# A minibinder against the helices and strands of ZapA

The surface this binder covers on cell division protein ZapA is a largely hydrophobic stretch of helices and neighbouring strands, with charged residues around its rim. The 65-residue binder meets it with an N-terminal loop and two helices.

Target sequence: MTGQPKTRVSVRIYGQDYTIVGAESPAHIRLVAAFVDDKMHEFSEKNPMLDVPKLAVLTAVNIASEYLKLKEEYNRLREQLKKEKDGERDD

Starting binder: SKIELEGVDYDEDLDAAIILALLNVAAAVGDPDETLEDLIRALENAIKVYEEVERKRAEKAKANQ

Structure prediction before any mutation:
């Protein structure tokens, strides 16, 4: 339902100041912002000719890709463990 | 979206629009309550925002010629 308080957090991302508003805690918003800033700098070093829009898209794609890889690997491992438990019972 | 920027004119600060989209992708990854569909939607939105920003930048570059 509506009525949850919105938090307002000032952060600096890739050299620019922003005021972020959201339902998340201030600590979480600062963590997300710091993570994004860190990744943008990392990818900027690897791709020094990218302007900000391209760098931001690259960063977003990589963040999502890494998450999807980890989730896929977790699901695969979970299914492997389920198969091994079922096989042991058949023994 | 879960995150917004306050006091931003997206026509004047084109980078802010894509930074917001990136922040929402990162927030979706870090939120255990977010679904895979939510992450995909956030990423699709980031790509659409990027395309719009690039179009607006090209239009501004032509206006300066």
């Amino acid at each position: 339902m509506t009525g949850q308080p919105k938090t307002r957090v000032s952060v600096r991302i890739y050299g620019q100041d922003y005021t972020i508003v959201g339902a998340e805690s201030p600590a979480h918003i600062r963590l997300v912002a710091a993570f994004v800033d860190d990744k943008m700098h990392e990818f900027s070093e690897k791709n020094p000719m990218l302007d900000v829009p391209k760098l931001a898209v690259l960063t977003a794609v990589n963040i999502a890709s890494e998450y999807l890889k980890l989730k896929e690997e977790y699901n695969r491992l979970r299914e492997q463990l389920k198969k091994e438990k079922d096989g042991e019972r058949d023994d | 979206s879960k995150i917004e920027l306050e006091g931003v004119d997206y026509d004047e600060d084109l980078d802010a629009a894509i930074i917001l989209a990136l922040l929402n992708v990162a927030a979706a990854v870090g939120d255990p309550d977010e679904t895979l569909e939510d992450l995909i939607r956030a990423l699709e939105n980031a790509i659409k925002v990027y395309e719009e920003v690039e179009r607006k930048r090209a239009e501004k570059a032509k206006a300066n010629q």

All structures and binding effects here are computed, not measured. Each step edits the best design so far, and edits are carried forward only where stated.

## The first helix and the N-terminal loop

Step 1. Could changing isoleucine 19 to threonine and leucine 22 to alanine tighten the binder's hold?

Prediction: No, a far looser hold. Binder Ile19 originally touches target Ile13, Tyr18 and Met40, while Leu22 nestles among target Val36, Met40, Ala56, Thr59 and Ala60. The variant cannot be placed reliably. Lost hydrophobic bulk is a plausible cause, though this step cannot separate the edits.

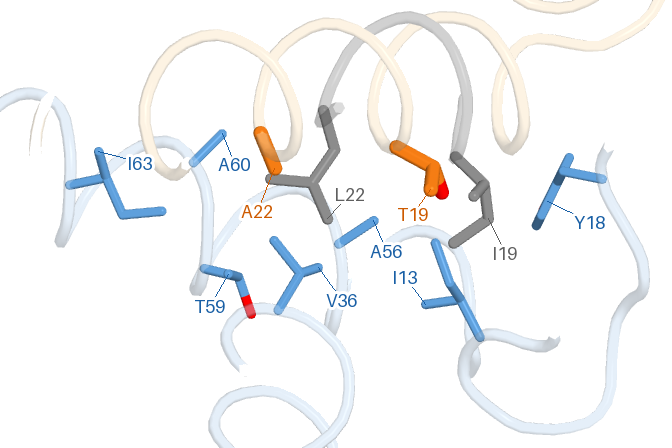
Isoleucine 19 to threonine and leucine 22 to alanine (old side chains gray, new orange), near target Tyr18, Val36 and Ala56 (blue). Here and below, any dashes link polar atoms that lie close in one sampled model; the text goes by what most predictions agree on, which may be fewer bonds.

Step 2. Is the binder stronger or weaker after changing glutamate 6 to aspartate and isoleucine 18 to tyrosine?

Prediction: Much weaker, with no dependable bound structure. Binder Glu6 forms a salt bridge with target Arg8, and Ile18 rests against target Pro53, Ala56 and Val57. Aspartate may fall short of the arginine, or tyrosine may crowd the target helix.

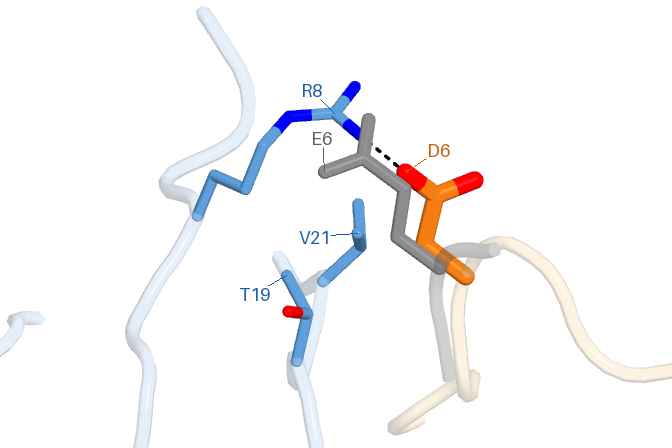
Glutamate 6 to aspartate, near target Arg8, Thr19 and Val21.

Step 3. Would you expect changing leucine 22 to isoleucine to help the binder engage ZapA?

Prediction: No, it should hinder engagement severely. Leucine fits between target Val36, Met40 and Ala60, whereas the isoleucine variant finds no convincing placement. The side chains are equal in size, which suggests that shape matters here.

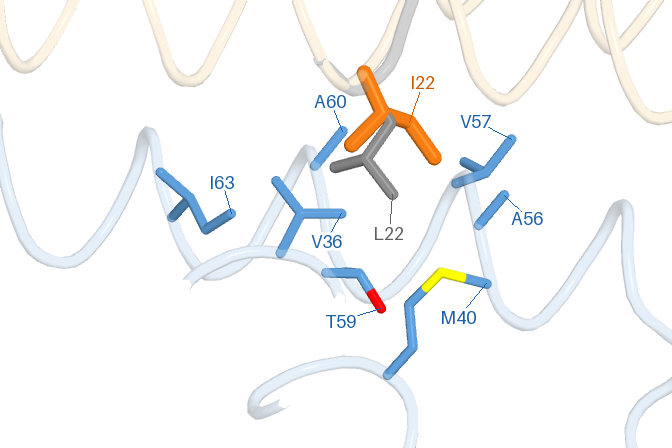
Leucine 22 to isoleucine, near target Val36, Met40 and Ala60.

Step 4. Could changing aspartate 15 to isoleucine give a tighter hold?

Prediction: No, a much looser one. Binder Asp15 lies against target Val52, seemingly a good partner for isoleucine, yet the variant's position on ZapA becomes uncertain. The contacts do not explain this.

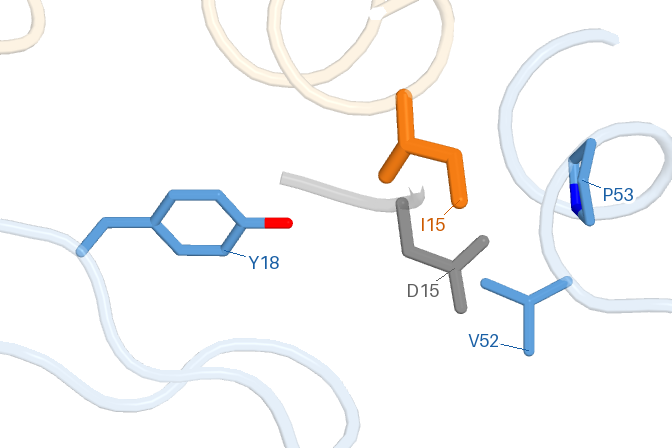
Aspartate 15 to isoleucine, near target Tyr18, Val52 and Pro53.

Step 5. Does changing isoleucine 19 to phenylalanine and leucine 23 to phenylalanine make a stronger binder or a weaker one?

Prediction: A far weaker one. Both original residues touch target Ile13, and binder Leu23 also meets target Ile20 and Val36. No reliable complex emerges, perhaps because neighbouring rings overfill this space.

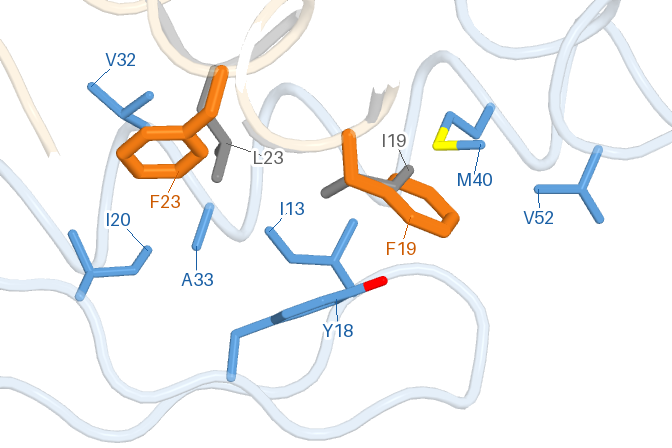
Isoleucine 19 and leucine 23 to phenylalanine, near target Ile13, Tyr18 and Ile20.

## The patch around target Val32

Step 6. Should changing isoleucine 3 to phenylalanine help engagement?

Prediction: Yes, it should help. In the binder's loop, Ile3 reaches only target Ile20. Phenylalanine keeps that contact and extends to target Glu24, Ile29 and Val32, probably burying more hydrophobic surface. The edit is carried forward.

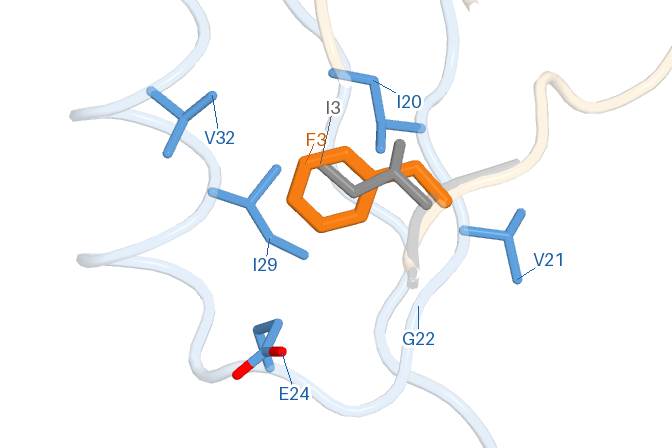
Isoleucine 3 to phenylalanine, near target Ile20, Glu24, Ile29 and Val32.

Step 7. Could changing glycine 30 to phenylalanine tighten the hold?

Prediction: Yes, a tighter hold. At the end of the binder's first helix, Gly30 only grazes target His28. The new ring lies against target Val32 and Phe35, apparently outweighing a lost contact between binder Val29 and target Ile63. This edit is kept.

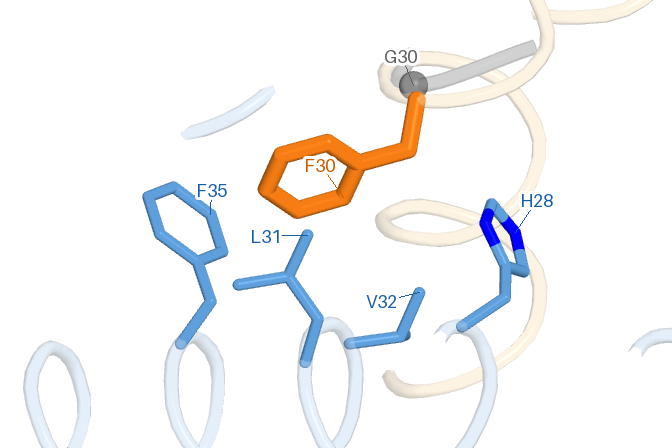
Glycine 30 to phenylalanine, near target His28, Val32 and Phe35.

## The faces of both binder helices

Step 8. Is the binder stronger or weaker after changing leucine 36 to glutamate and leucine 39 to valine?

Prediction: Stronger. In the second helix, Glu36 retains contact with target Leu68 and adds Lys71, whose charge may suit it. Val39 touches target Ala64 and Tyr67, as leucine does. Binder Val29 regains target Ile63, and binder Ile40 meets target Leu68. Both edits are kept, and neither can be credited alone.

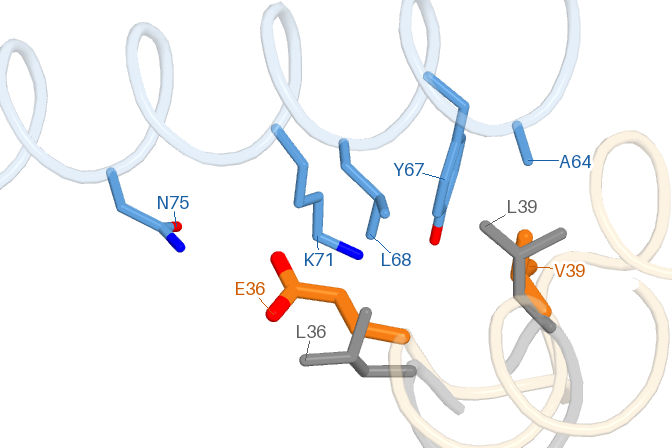
Leucine 36 to glutamate and leucine 39 to valine, near target Tyr67, Leu68 and Lys71.

Step 9. Would you expect changing isoleucine 19 to threonine, by itself, to help?

Prediction: No, engagement seems unaffected. Threonine holds on to target Tyr18 but loses Ile13 and Met40. This tolerance points to binder Ala22, or the combination, as the trouble in step 1, although the surrounding design has since changed.

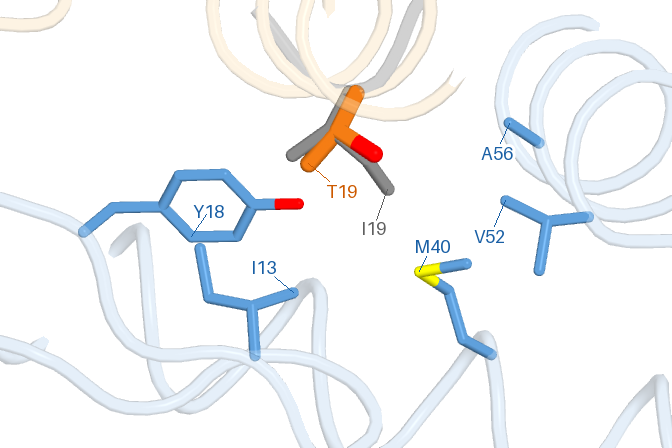
Isoleucine 19 to threonine, near target Ile13, Tyr18 and Met40.

Step 10. Could changing isoleucine 19 to proline and alanine 27 to leucine tighten the hold?

Prediction: No, a far looser hold, without a trustworthy bound structure. Binder Ile19 faces target Ile13, Tyr18 and Met40, while Ala27 just brushes target Val32. Proline may disrupt the first helix, or leucine may lack room.

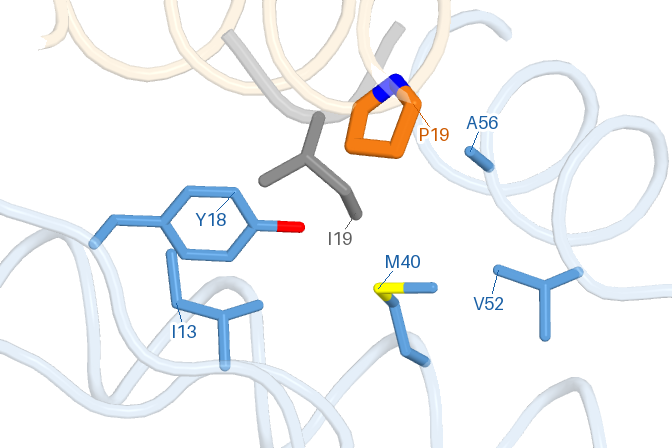
Isoleucine 19 to proline, near target Ile13, Tyr18 and Met40.

Step 11. Does changing glutamate 4 to leucine and leucine 43 to aspartate strengthen or weaken binding?

Prediction: Neither; it binds about equally. Binder position 4 keeps its backbone hydrogen bond to target Val21, which needs no particular side chain. Asp43 loses target Ala60, retains Val61 and Ala64, and hydrogen-bonds to the Val61 backbone. That bond, with a new contact from binder Ile47 to target Val61, may offset the lost packing.

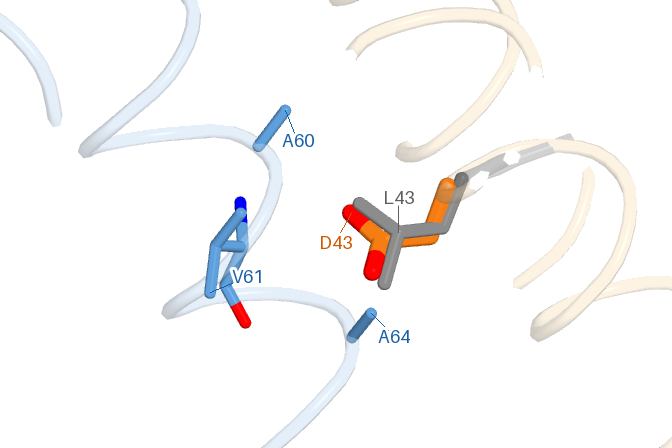
Leucine 43 to aspartate, near target Ala60, Val61 and Ala64.

Step 12. Should changing aspartate 15 to asparagine and leucine 22 to valine help engagement?

Prediction: No, it seems unaffected. Asn15 stays small and polar beside target Val52. Val22 keeps leucine's target partners except Met40, while binder Ile18 loses target Pro53. Valine branches as isoleucine does, so branching alone cannot explain step 3; its smaller size may make it easier to accommodate.

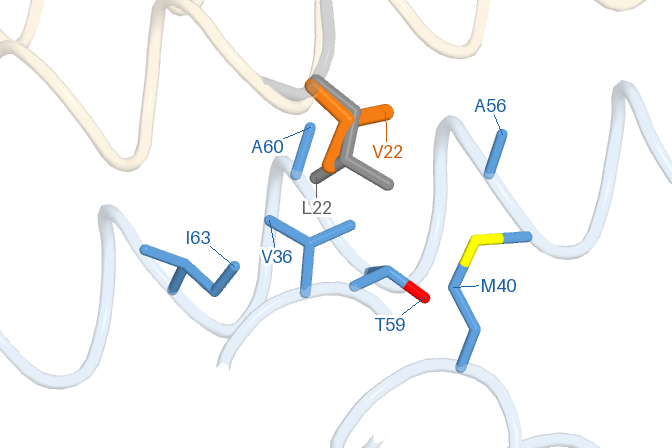
Leucine 22 to valine, near target Val36, Met40 and Ala60.

## The rim of the interface

Step 13. Could changing phenylalanine 3 to tyrosine give a tighter hold?

Prediction: No, the hold stays similar. Tyrosine gains a hydrogen bond to target Glu24 but loses contact with Val32, apparently an even trade.

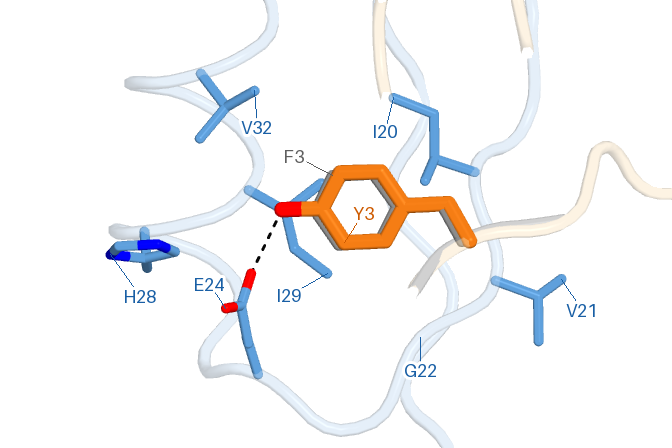
Phenylalanine 3 to tyrosine, near target Glu24, Ile29 and Val32.

Step 14. Is the binder stronger or weaker after changing arginine 57 to methionine?

Prediction: Neither; it binds comparably. Binder Arg57 forms a salt bridge with target Asp51 and touches Pro53, but also sits near the target's positive Lys54. Methionine scarcely reaches this surface, so attraction and repulsion may vanish together.

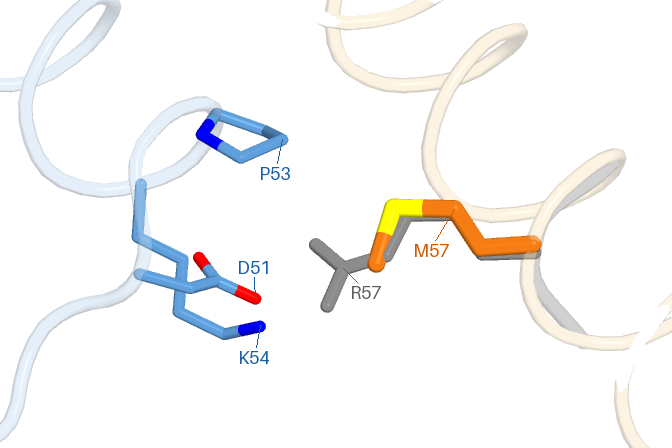
Arginine 57 to methionine, near target Asp51, Pro53 and Lys54.

Step 15. Would you expect changing glutamate 34 to aspartate to help?

Prediction: No, engagement seems unchanged. In the loop between the binder's helices, either residue only skims target Tyr67, and the charge is the same.

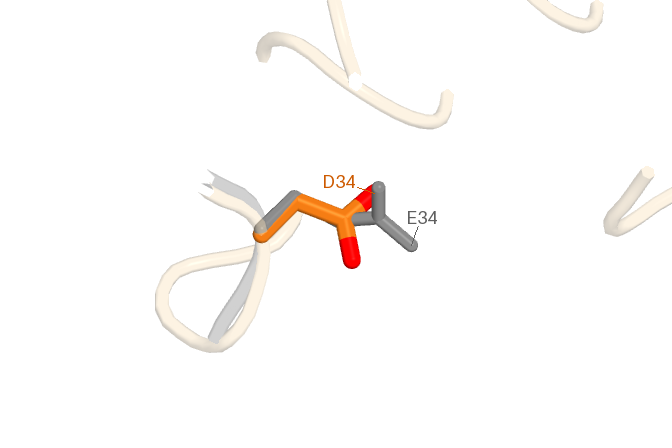
Glutamate 34 to aspartate, with no target residue near enough to show.

## Along the target's helices and strands

Step 16. Could changing valine 39 to phenylalanine tighten the hold?

Prediction: No, a looser hold. The ring adds target Leu68 to Ala64 and Tyr67, but binder Phe3, Val29 and Glu36 lose target Glu24, Ile63 and Lys71, respectively. Its bulk may shift the whole binder.

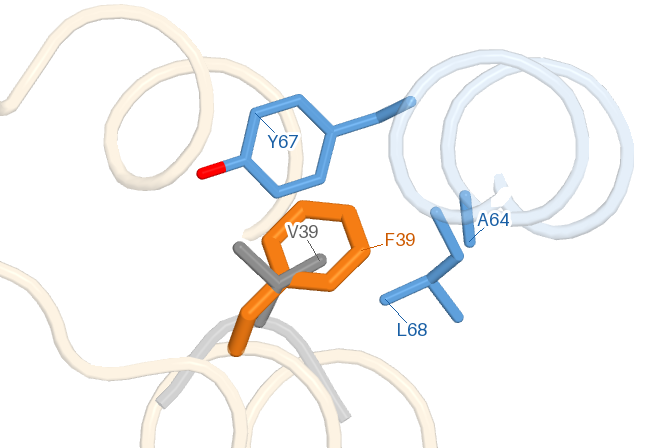
Valine 39 to phenylalanine, near target Ala64, Tyr67 and Leu68.

Step 17. Does changing leucine 23 to phenylalanine alone make a stronger binder or a weaker one?

Prediction: Neither; binding is about equivalent. The ring keeps target Ile20 and Ala33 and trades Ile13 and Val36 for Ile29 and Val32, while binder Phe3 loses target Val32. The setback in step 5 therefore more likely reflects binder Phe19 or the paired rings.

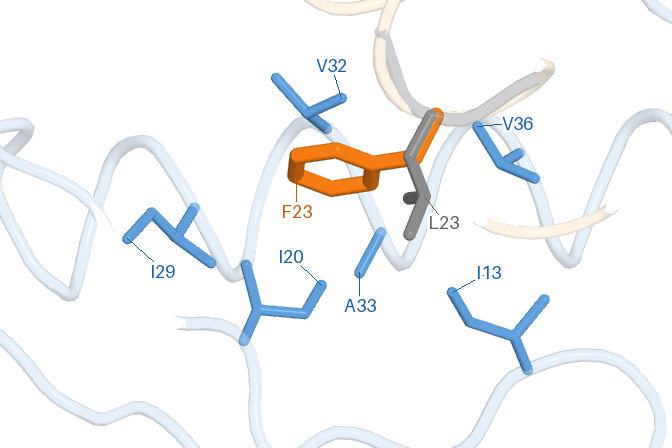
Leucine 23 to phenylalanine, near target Ile20, Ile29 and Val32.

Step 18. Should changing leucine 5 to lysine and glutamate 6 to methionine help engagement?

Prediction: No, it should hinder it. Binder Leu5 covers target Tyr18 and Ile20, whereas lysine makes no lasting contact. Met6 touches target Arg8 and Val21 but lacks glutamate's salt bridge to Arg8 and backbone hydrogen bond to target Thr19. Either edit could loosen the loop, despite a new salt bridge from binder Glu4 to target Lys6.

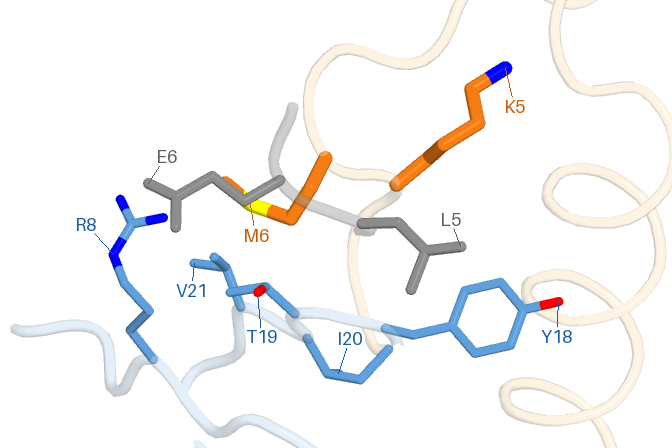
Leucine 5 to lysine and glutamate 6 to methionine, near target Arg8, Tyr18, Thr19 and Ile20.

## The whole interface

The best design overall combines isoleucine 3 to phenylalanine, glycine 30 to phenylalanine, leucine 36 to glutamate and leucine 39 to valine. It is predicted to bind far better than the start.

Final binder: SKFELEGVDYDEDLDAAIILALLNVAAAVFDPDETEEDVIRALENAIKVYEEVERKRAEKAKANQ

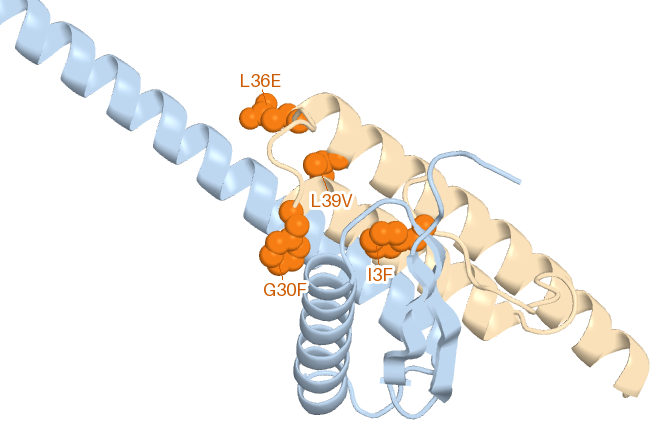
The final complex, with ZapA pale blue, the binder pale orange and side chains that differ from the start as orange spheres.

The predictions favor aromatic rings at binder positions 3 and 30, covering the hydrophobic patch around target Val32, and Glu36 together with Val39 against target Ala64 to Lys71. Binder Ile18, Ile19, Leu22, Leu23 and Leu43 form the hydrophobic centre, although several accept substitutes. Binder Leu5 and Glu6 fasten the loop to the target's strands through packing, a salt bridge and backbone hydrogen bonding, and position 15 appears to prefer a small polar residue.

They disfavor isoleucine at binder position 15 or 22 and phenylalanine at 39. Alanine at 22, tyrosine at 18, proline or phenylalanine at 19, leucine at 27 and the replacements at 5 and 6 are also suspect, though these were tried only in pairs.